# Substitutions in a minibinder against a staphylococcal DUF1474 protein

The target was a DUF1474 family protein from Staphylococcus.

Target sequence: MNVRIIDLFYEIEIIKNKFENLAQTHAWFGENIFKYEDMPKTKEQLLLYAHGYKEARIHNEQTLDLMYYYLSDFDKIIRKFHEIEKALSDESLATESDNA

Starting binder: GEEAFLRRLERLAVSYGSPVQVALDALILVARTGKRYSEDRARYDLRQVRRYSEEVSPEILDLIRRAAEAAVRRDRDALLEYLRQLQEAMA

This is the structural model for those sequences.
């Protein structure tokens, strides 16, 4: 089995785990911010949401930054698979030419 | 090399759970790119680790805090040093 392919499968598993962890932190954020079935109704409840604005903005920024970071790593893996695919295709074509 | 060490730390962080993985990846991203990392970001990351990661040792939590502080002050050498210490402590 090609060592490069085994390493790439391992990297896919790592990225999947990273997205799962990111999703977990986002789920906790949702539990902390969306406390009411419909909407906050009292002045005190509305003030809690106003005080949480900065934290919500930080969480949103972090989630987006890490999504792009993990997607960039995933894109690198996809390009490595394309390199393997091309090498196999070139090897097959060379074999056909040699047999002619 | 620096890339190999950072990749090892990323892999170790996966096994420590969501808030540790997210905090460390944010700090590694700062180390790799030099992007800004605010005090508000550091406070949020550390609070999530304390709240959701009961099994994180005081040593590891202190190292994450020190790394976050280095990232806030944009001290890349200190940040990398604390990340190296984290890799050793988490291994």
């Amino acid at each position: 089995m090609n060592v490069r392919i085994i390493d790439l499968f391992y990297e896919i598993e790592i990225i999947k785990n990273k997205f799962e962890n990111l999703a977990q932190t986002h789920a906790w954020f949702g539990e902390n911010i969306f406390k009411y079935e419909d909407m906050p109704k009292t002045k005190e409840q509305l003030l809690l949401y106003a005080h949480g604005y900065k934290e919500a903005r930080i969480h949103n920024e972090q989630t987006l930054d890490l999504m792009y970071y993990y997607l960039s790593d995933f894109d690198k893996i996809i390009r490595k698979f394309h390199e393997i695919e091309k090498a196999l295709s070139d090897e097959s074509l060379a074999t056909e030419s040699d047999n002619a | 090399g620096e890339e190999a060490f950072l990749r090892r730390l990323e892999r170790l962080a996966v096994s420590y759970g969501s808030p540790v993985q997210v905090a460390l990846d944010a700090l590694i991203l700062v180390a790799r790119t030099g992007k800004r990392y605010s005090e508000d970001r550091a406070r949020y990351d550390l609070r999530q680790v304390r709240r959701y990661s009961e099994e994180v040792s005081p040593e590891i939590l202190d190292l994450i805090r020190r790394a976050a502080e280095a990232a806030v002050r944009r001290d890349r050498d200190a940040l990398l040093e604390y990340l190296r210490q984290l890799q050793e402590a988490m291994a």

All structures and outcomes here were computed rather than measured, so every effect on binding is a prediction.

1. L29A, in binder helix 2, gave a predicted loss. Alanine still touched target Y69, but binder E10 lost its hydrogen bond to that tyrosine and binder R32 stopped lying against it. Leucine may have helped organize these neighbours around the ring. The starting design remained the incumbent.

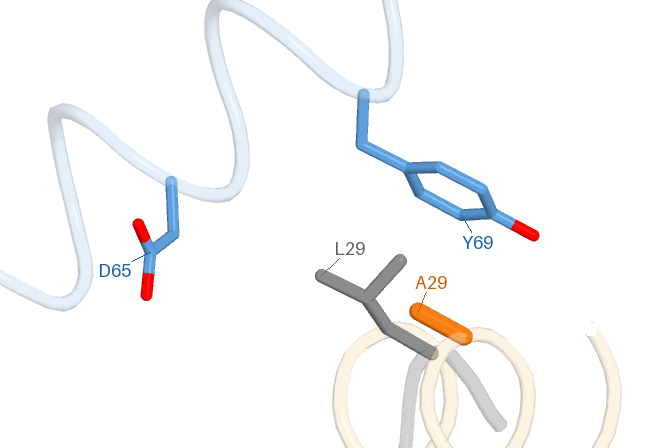
L29A beside target D65 and Y69, with the old side chain gray, the new one orange and target residues blue. In every panel, a dashed line is a polar contact in that particular model; the description keeps to bonds found in a majority of the models.

2. With L29F and R32K in helix 2 and D40T and Y44R in helix 3, the modelled interface deteriorated. Phenylalanine reached target D65 and arginine paired with target E55, but threonine replaced a salt bridge to target K54 with a hydrogen bond, and lysine kept only the hydrogen bond to target Y69. No single substitution could be blamed.

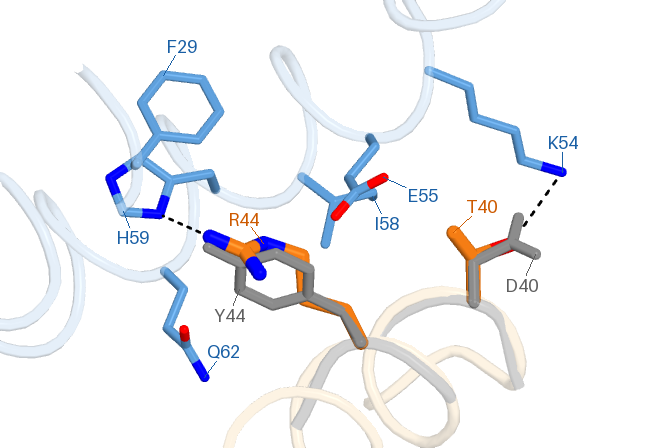
Y44R and D40T near target K54, E55, I58 and H59.

3. V14H in helix 1 and D40E in helix 3 left predicted binding about the same, and neither was kept. Histidine rested against target N17 as valine had. The longer glutamate still touched target K54 and I58, although the salt bridge disappeared.

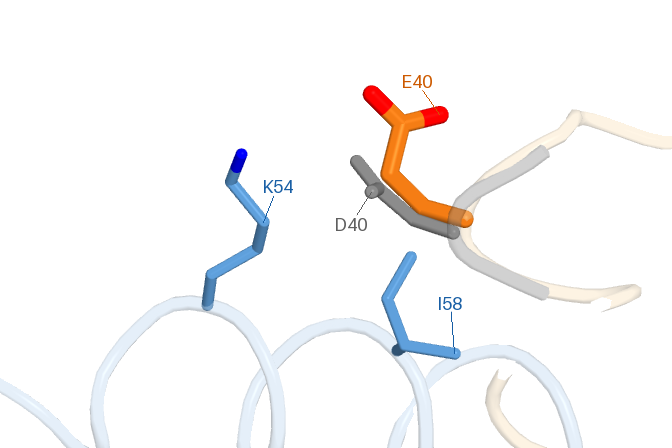
D40E beside target K54 and I58.

4. R11N in helix 1 and R41T in helix 3 made a better predicted binder, which became the incumbent. Position 11 shifted from target Y10 to I14. Threonine kept contact with target I58 while giving up Q62 and the salt bridge to D65, and binder Q21 gained a hydrogen bond to the target K18 backbone. Removing long arginines may have let the helices settle differently, though the pair shared the credit.

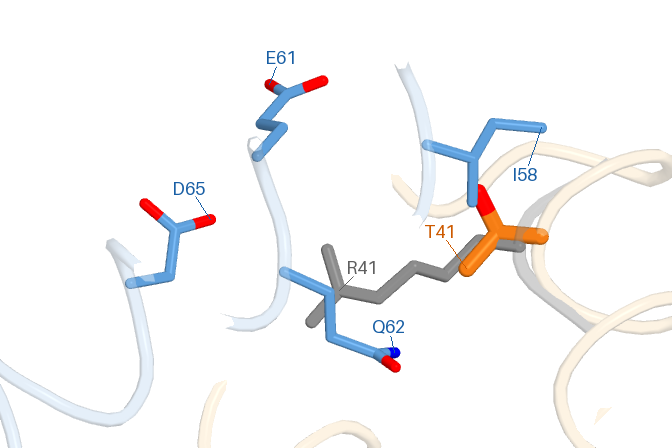
R41T among target I58, E61, Q62 and D65.

5. After Q21N in helix 2, the design was predicted to bind more tightly and took over as incumbent. Glutamine had hydrogen-bonded to target N21, Y70 and the K18 backbone; asparagine bonded to the K18 side chain and Y70. Target K18 switched its salt bridge from binder E10 to D25 and bonded to the E10 backbone, while binder S18 regained a hydrogen bond to target N21. The shorter amide seemed to suit the polar network around this lysine.

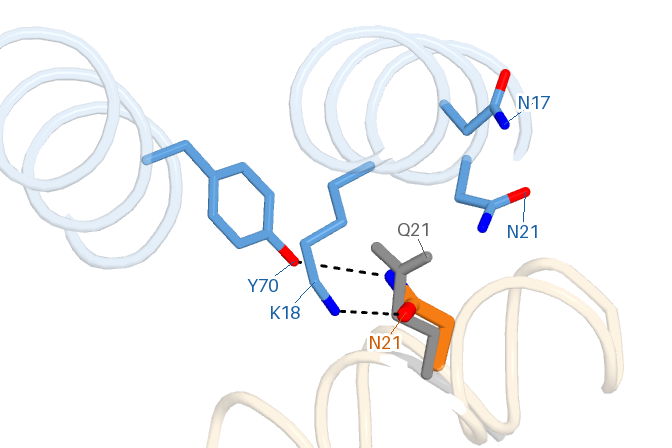
Binder Q21N among target N17, K18, N21 and Y70.

6. The helix 1 reversion N11R made no appreciable predicted difference, so asparagine stayed. Arginine returned to target Y10, whereas asparagine had only grazed target I14. This suggested that R41T mattered more in round 4.

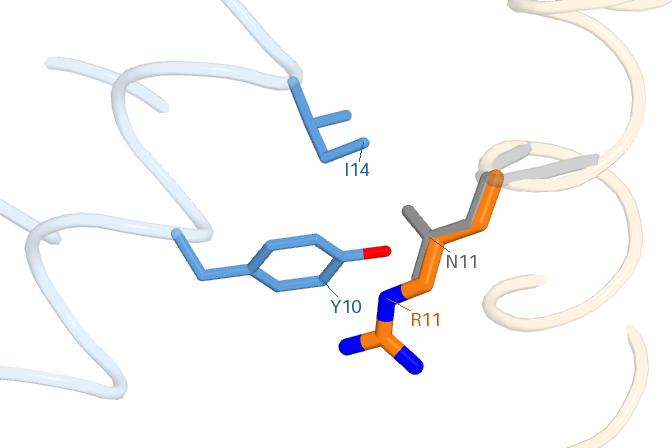
N11R beside target Y10 and I14.

7. Y52M in helix 3 was predicted to bind about as well as the incumbent, which was retained. Tyrosine had leaned on target W28 and hydrogen-bonded to target N32, while methionine found no lasting partner. Those contacts were apparently dispensable here.

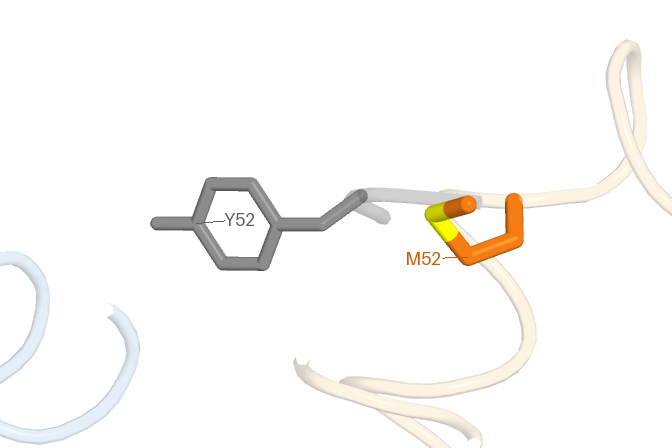
Y52M, with the old binder laid onto the new pose and no target residue near enough to draw.

8. Combining E10Q, N11Y, L29V and T41S across helices 1 to 3 brought a large predicted loss. The new tyrosine covered target Y10 and I14, and valine still met target Y69. However, glutamine lacked the hydrogen bond to Y69, serine hardly reached target I58, and binder R7 lost its salt bridge to target D73. Losing threonine's methyl group beside a hydrophobic residue was one plausible contributor among several.

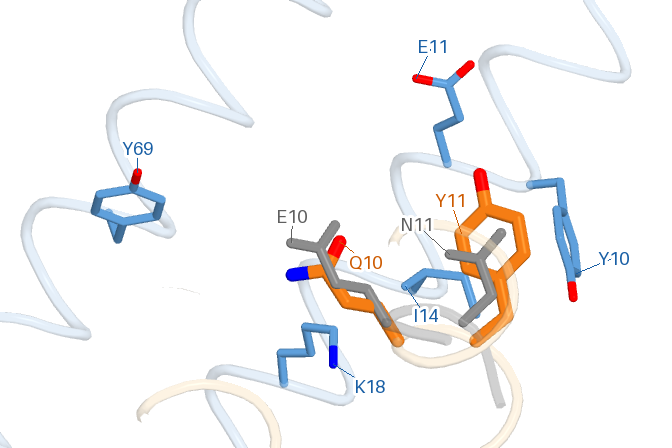
E10Q and N11Y near target Y10, I14, K18 and Y69.

9. R51Q in helix 3 left the prediction essentially level and was not adopted. Arginine's hydrogen bond to target N32 vanished without replacement, again suggesting that this edge of the interface contributed little.

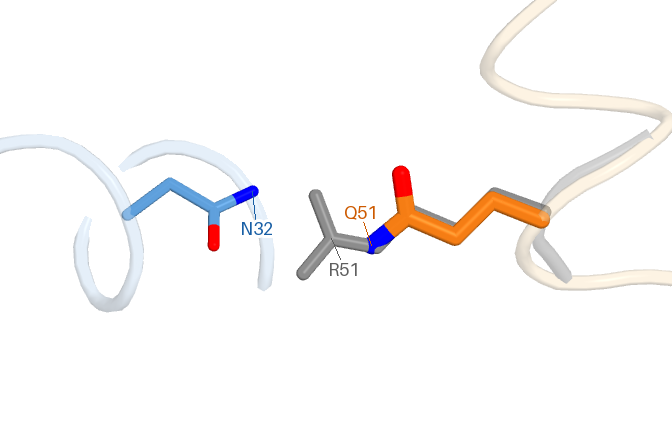
R51Q near target N32.

10. S18N, V22M and D25N in helix 2, with D40V in helix 3, produced a far poorer predicted binder. It could not be placed reliably on the target, so its contacts were unknown. In the incumbent, binder S18 had fitted against target N21, Q24 and W28, and binder V22 against target L22, T25 and L66, while the aspartates paired with target K18 and K54. Crowding or lost charge pairing could have been responsible.

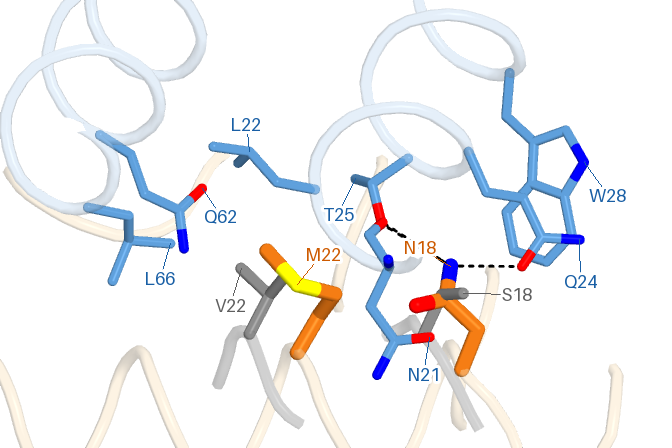
S18N and V22M with target N21, L22, Q24, T25, W28 and L66.

11. V22Y in helix 2 yielded neither a predicted gain nor a loss, and valine stayed. Tyrosine preserved the contacts with target L22, T25 and L66, reached Q62, and hydrogen-bonded to T63 and the H59 backbone. There was evidently room for a ring, but the cost of burying polar groups may have offset the new bonds.

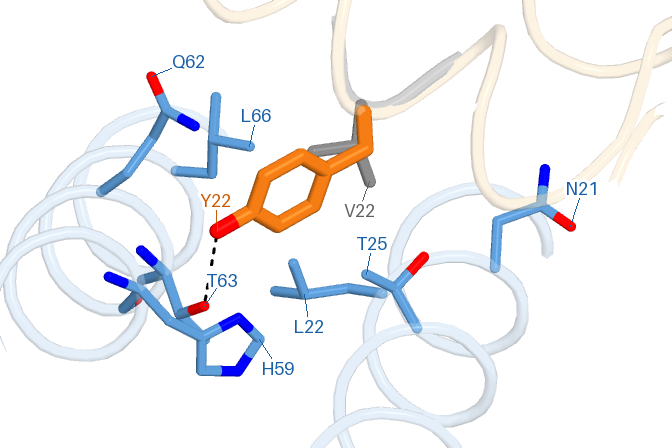
V22Y among target L22, T25, H59, Q62, T63 and L66.

12. With E10K, S18H, N21T and Y44T, spanning helices 1 to 3, the design was predicted to bind much more weakly. No trustworthy arrangement of the complex emerged. The replaced residues had supplied hydrogen bonds to target K18, N21, H59, Y69 and Y70, and E10K may also have put like charges together near target K18. These effects could not be separated.

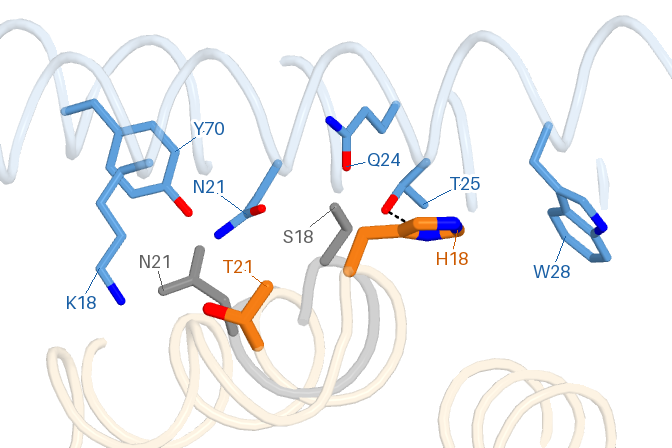
Binder S18H and N21T with target K18, N21, Q24, W28 and Y70.

13. F5M in helix 1, with D45N, V49I and R51E in helix 3, improved the modelled interface, and all four entered the incumbent. Asparagine kept aspartate's hydrogen bond to target Q62, glutamate dropped the bond to target N32, and positions 5 and 49 had no persistent target contact before or after. Binder L29 gained contact with target D65, but the contacts did not clearly explain the gain.

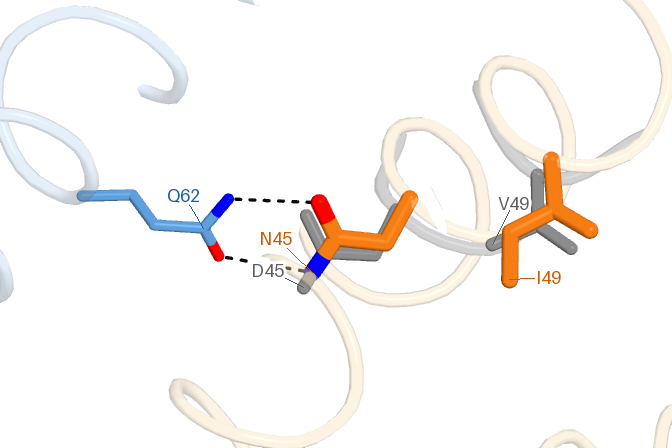
D45N and V49I near target Q62.

14. Predicted binding held steady with Y52R in helix 3, and the incumbent stood. Arginine lay against target W28 as tyrosine had, but without the hydrogen bond to target N32, consistent with the tolerance seen in round 7.

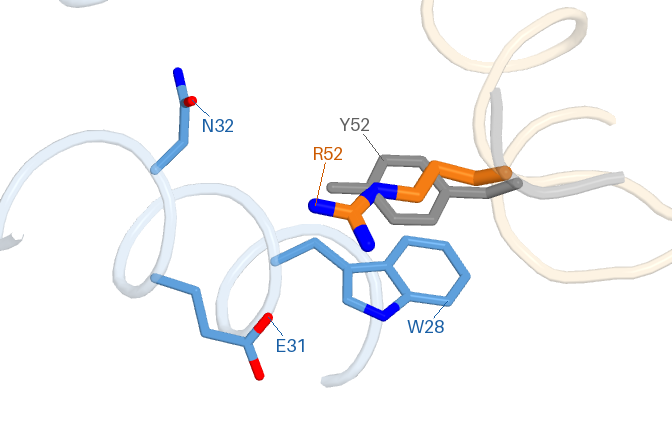
Y52R beside target W28, E31 and N32.

15. N11R, L29A, R32E and Y52K, spread over helices 1 to 3, roughly matched the incumbent in predicted binding and were not kept. Arginine touched target I14, lysine met target W28, and alanine and glutamate both engaged target Y69. Binder E10 lost its hydrogen bond to Y69, as in round 1, but gained a salt bridge to target K18. That may have compensated; the cost of L29A appeared to depend on its surroundings.

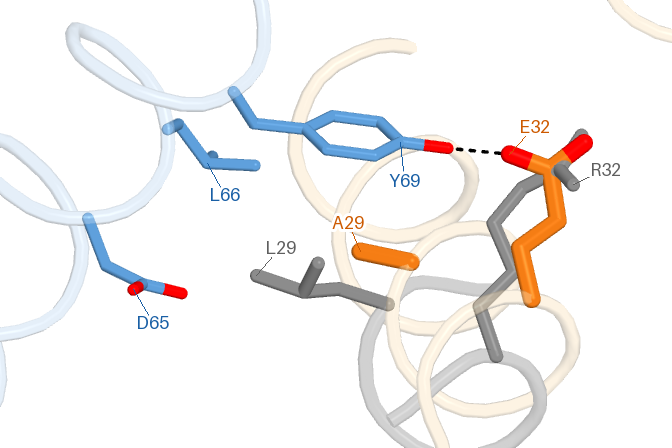
L29A and R32E near target D65, L66 and Y69.

16. A26L in helix 2 and N45L in helix 3 were together neutral in the prediction, leaving the incumbent in place. Binder L26 added contact with target L66 to that with Q62, while position 45 lost its hydrogen bond to Q62. The effects may have cancelled, or both may have been small.

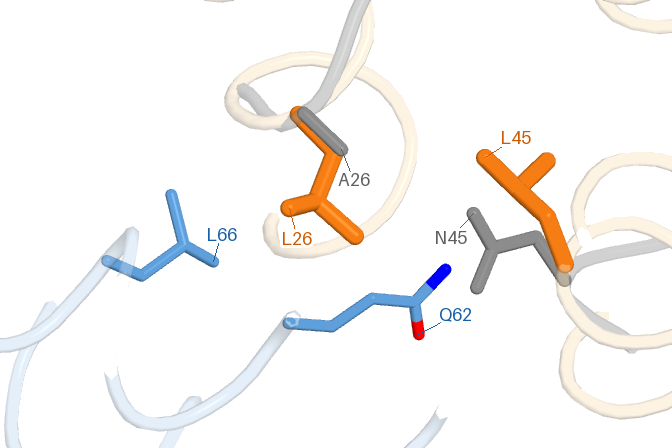
A26L and N45L near target Q62 and L66.

17. R47D and Y52R, both in helix 3, scarcely altered predicted binding and were not carried forward. Position 47 lost its salt bridge to target E55, and the new arginine kept contact with target W28. Since Y52R alone had been neutral, that salt bridge probably added little.

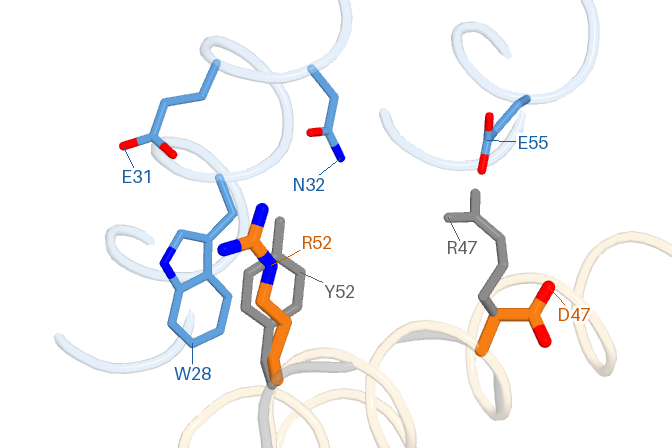
Y52R and R47D near target W28, E31, N32 and E55.

The best design was the incumbent from round 13, carrying F5M, R11N, Q21N, R41T, D45N, V49I and R51E. Its interface was modelled with confidence, and it was predicted to bind far more tightly than the starting design.

Final binder: GEEAMLRRLENLAVSYGSPVNVALDALILVARTGKRYSEDTARYNLRQIREYSEEVSPEILDLIRRAAEAAVRRDRDALLEYLRQLQEAMA

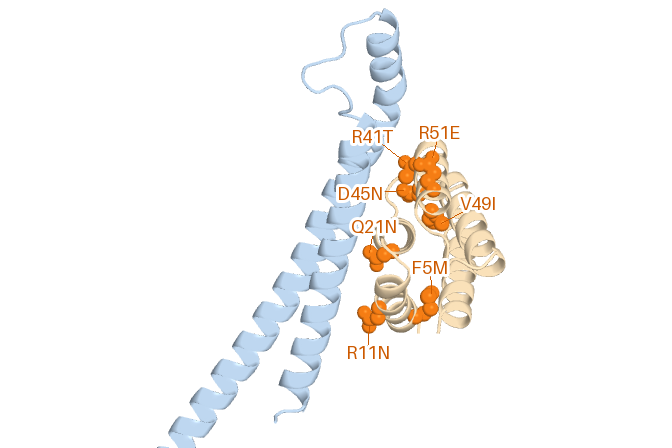
The final complex, with the target pale blue, the binder pale orange and side chains that differ from the start as orange spheres.

The predictions favored a polar network around target K18 and Y70, built from a short amide at binder position 21, the only gain isolated to one substitution, and an acid at 25. Around it, the best binder kept a small S18 against target N21 and W28, a hydrophobic V22 against target L22 and L66, and E10, L29 and R32 around target Y69. On helix 3, binder T41 met target I58, binder Y44 met target H59, and binder N45 bonded to target Q62.

Binder positions 11, 47, 51 and 52 were tolerant, and extra bulk at 22 brought no predicted benefit. The predictions argued against trimming L29 on its own and against replacing several of the binder's polar residues at 10, 18, 21, 25, 40, 41 and 44 at once, although those combined losses did not reveal which residue mattered most.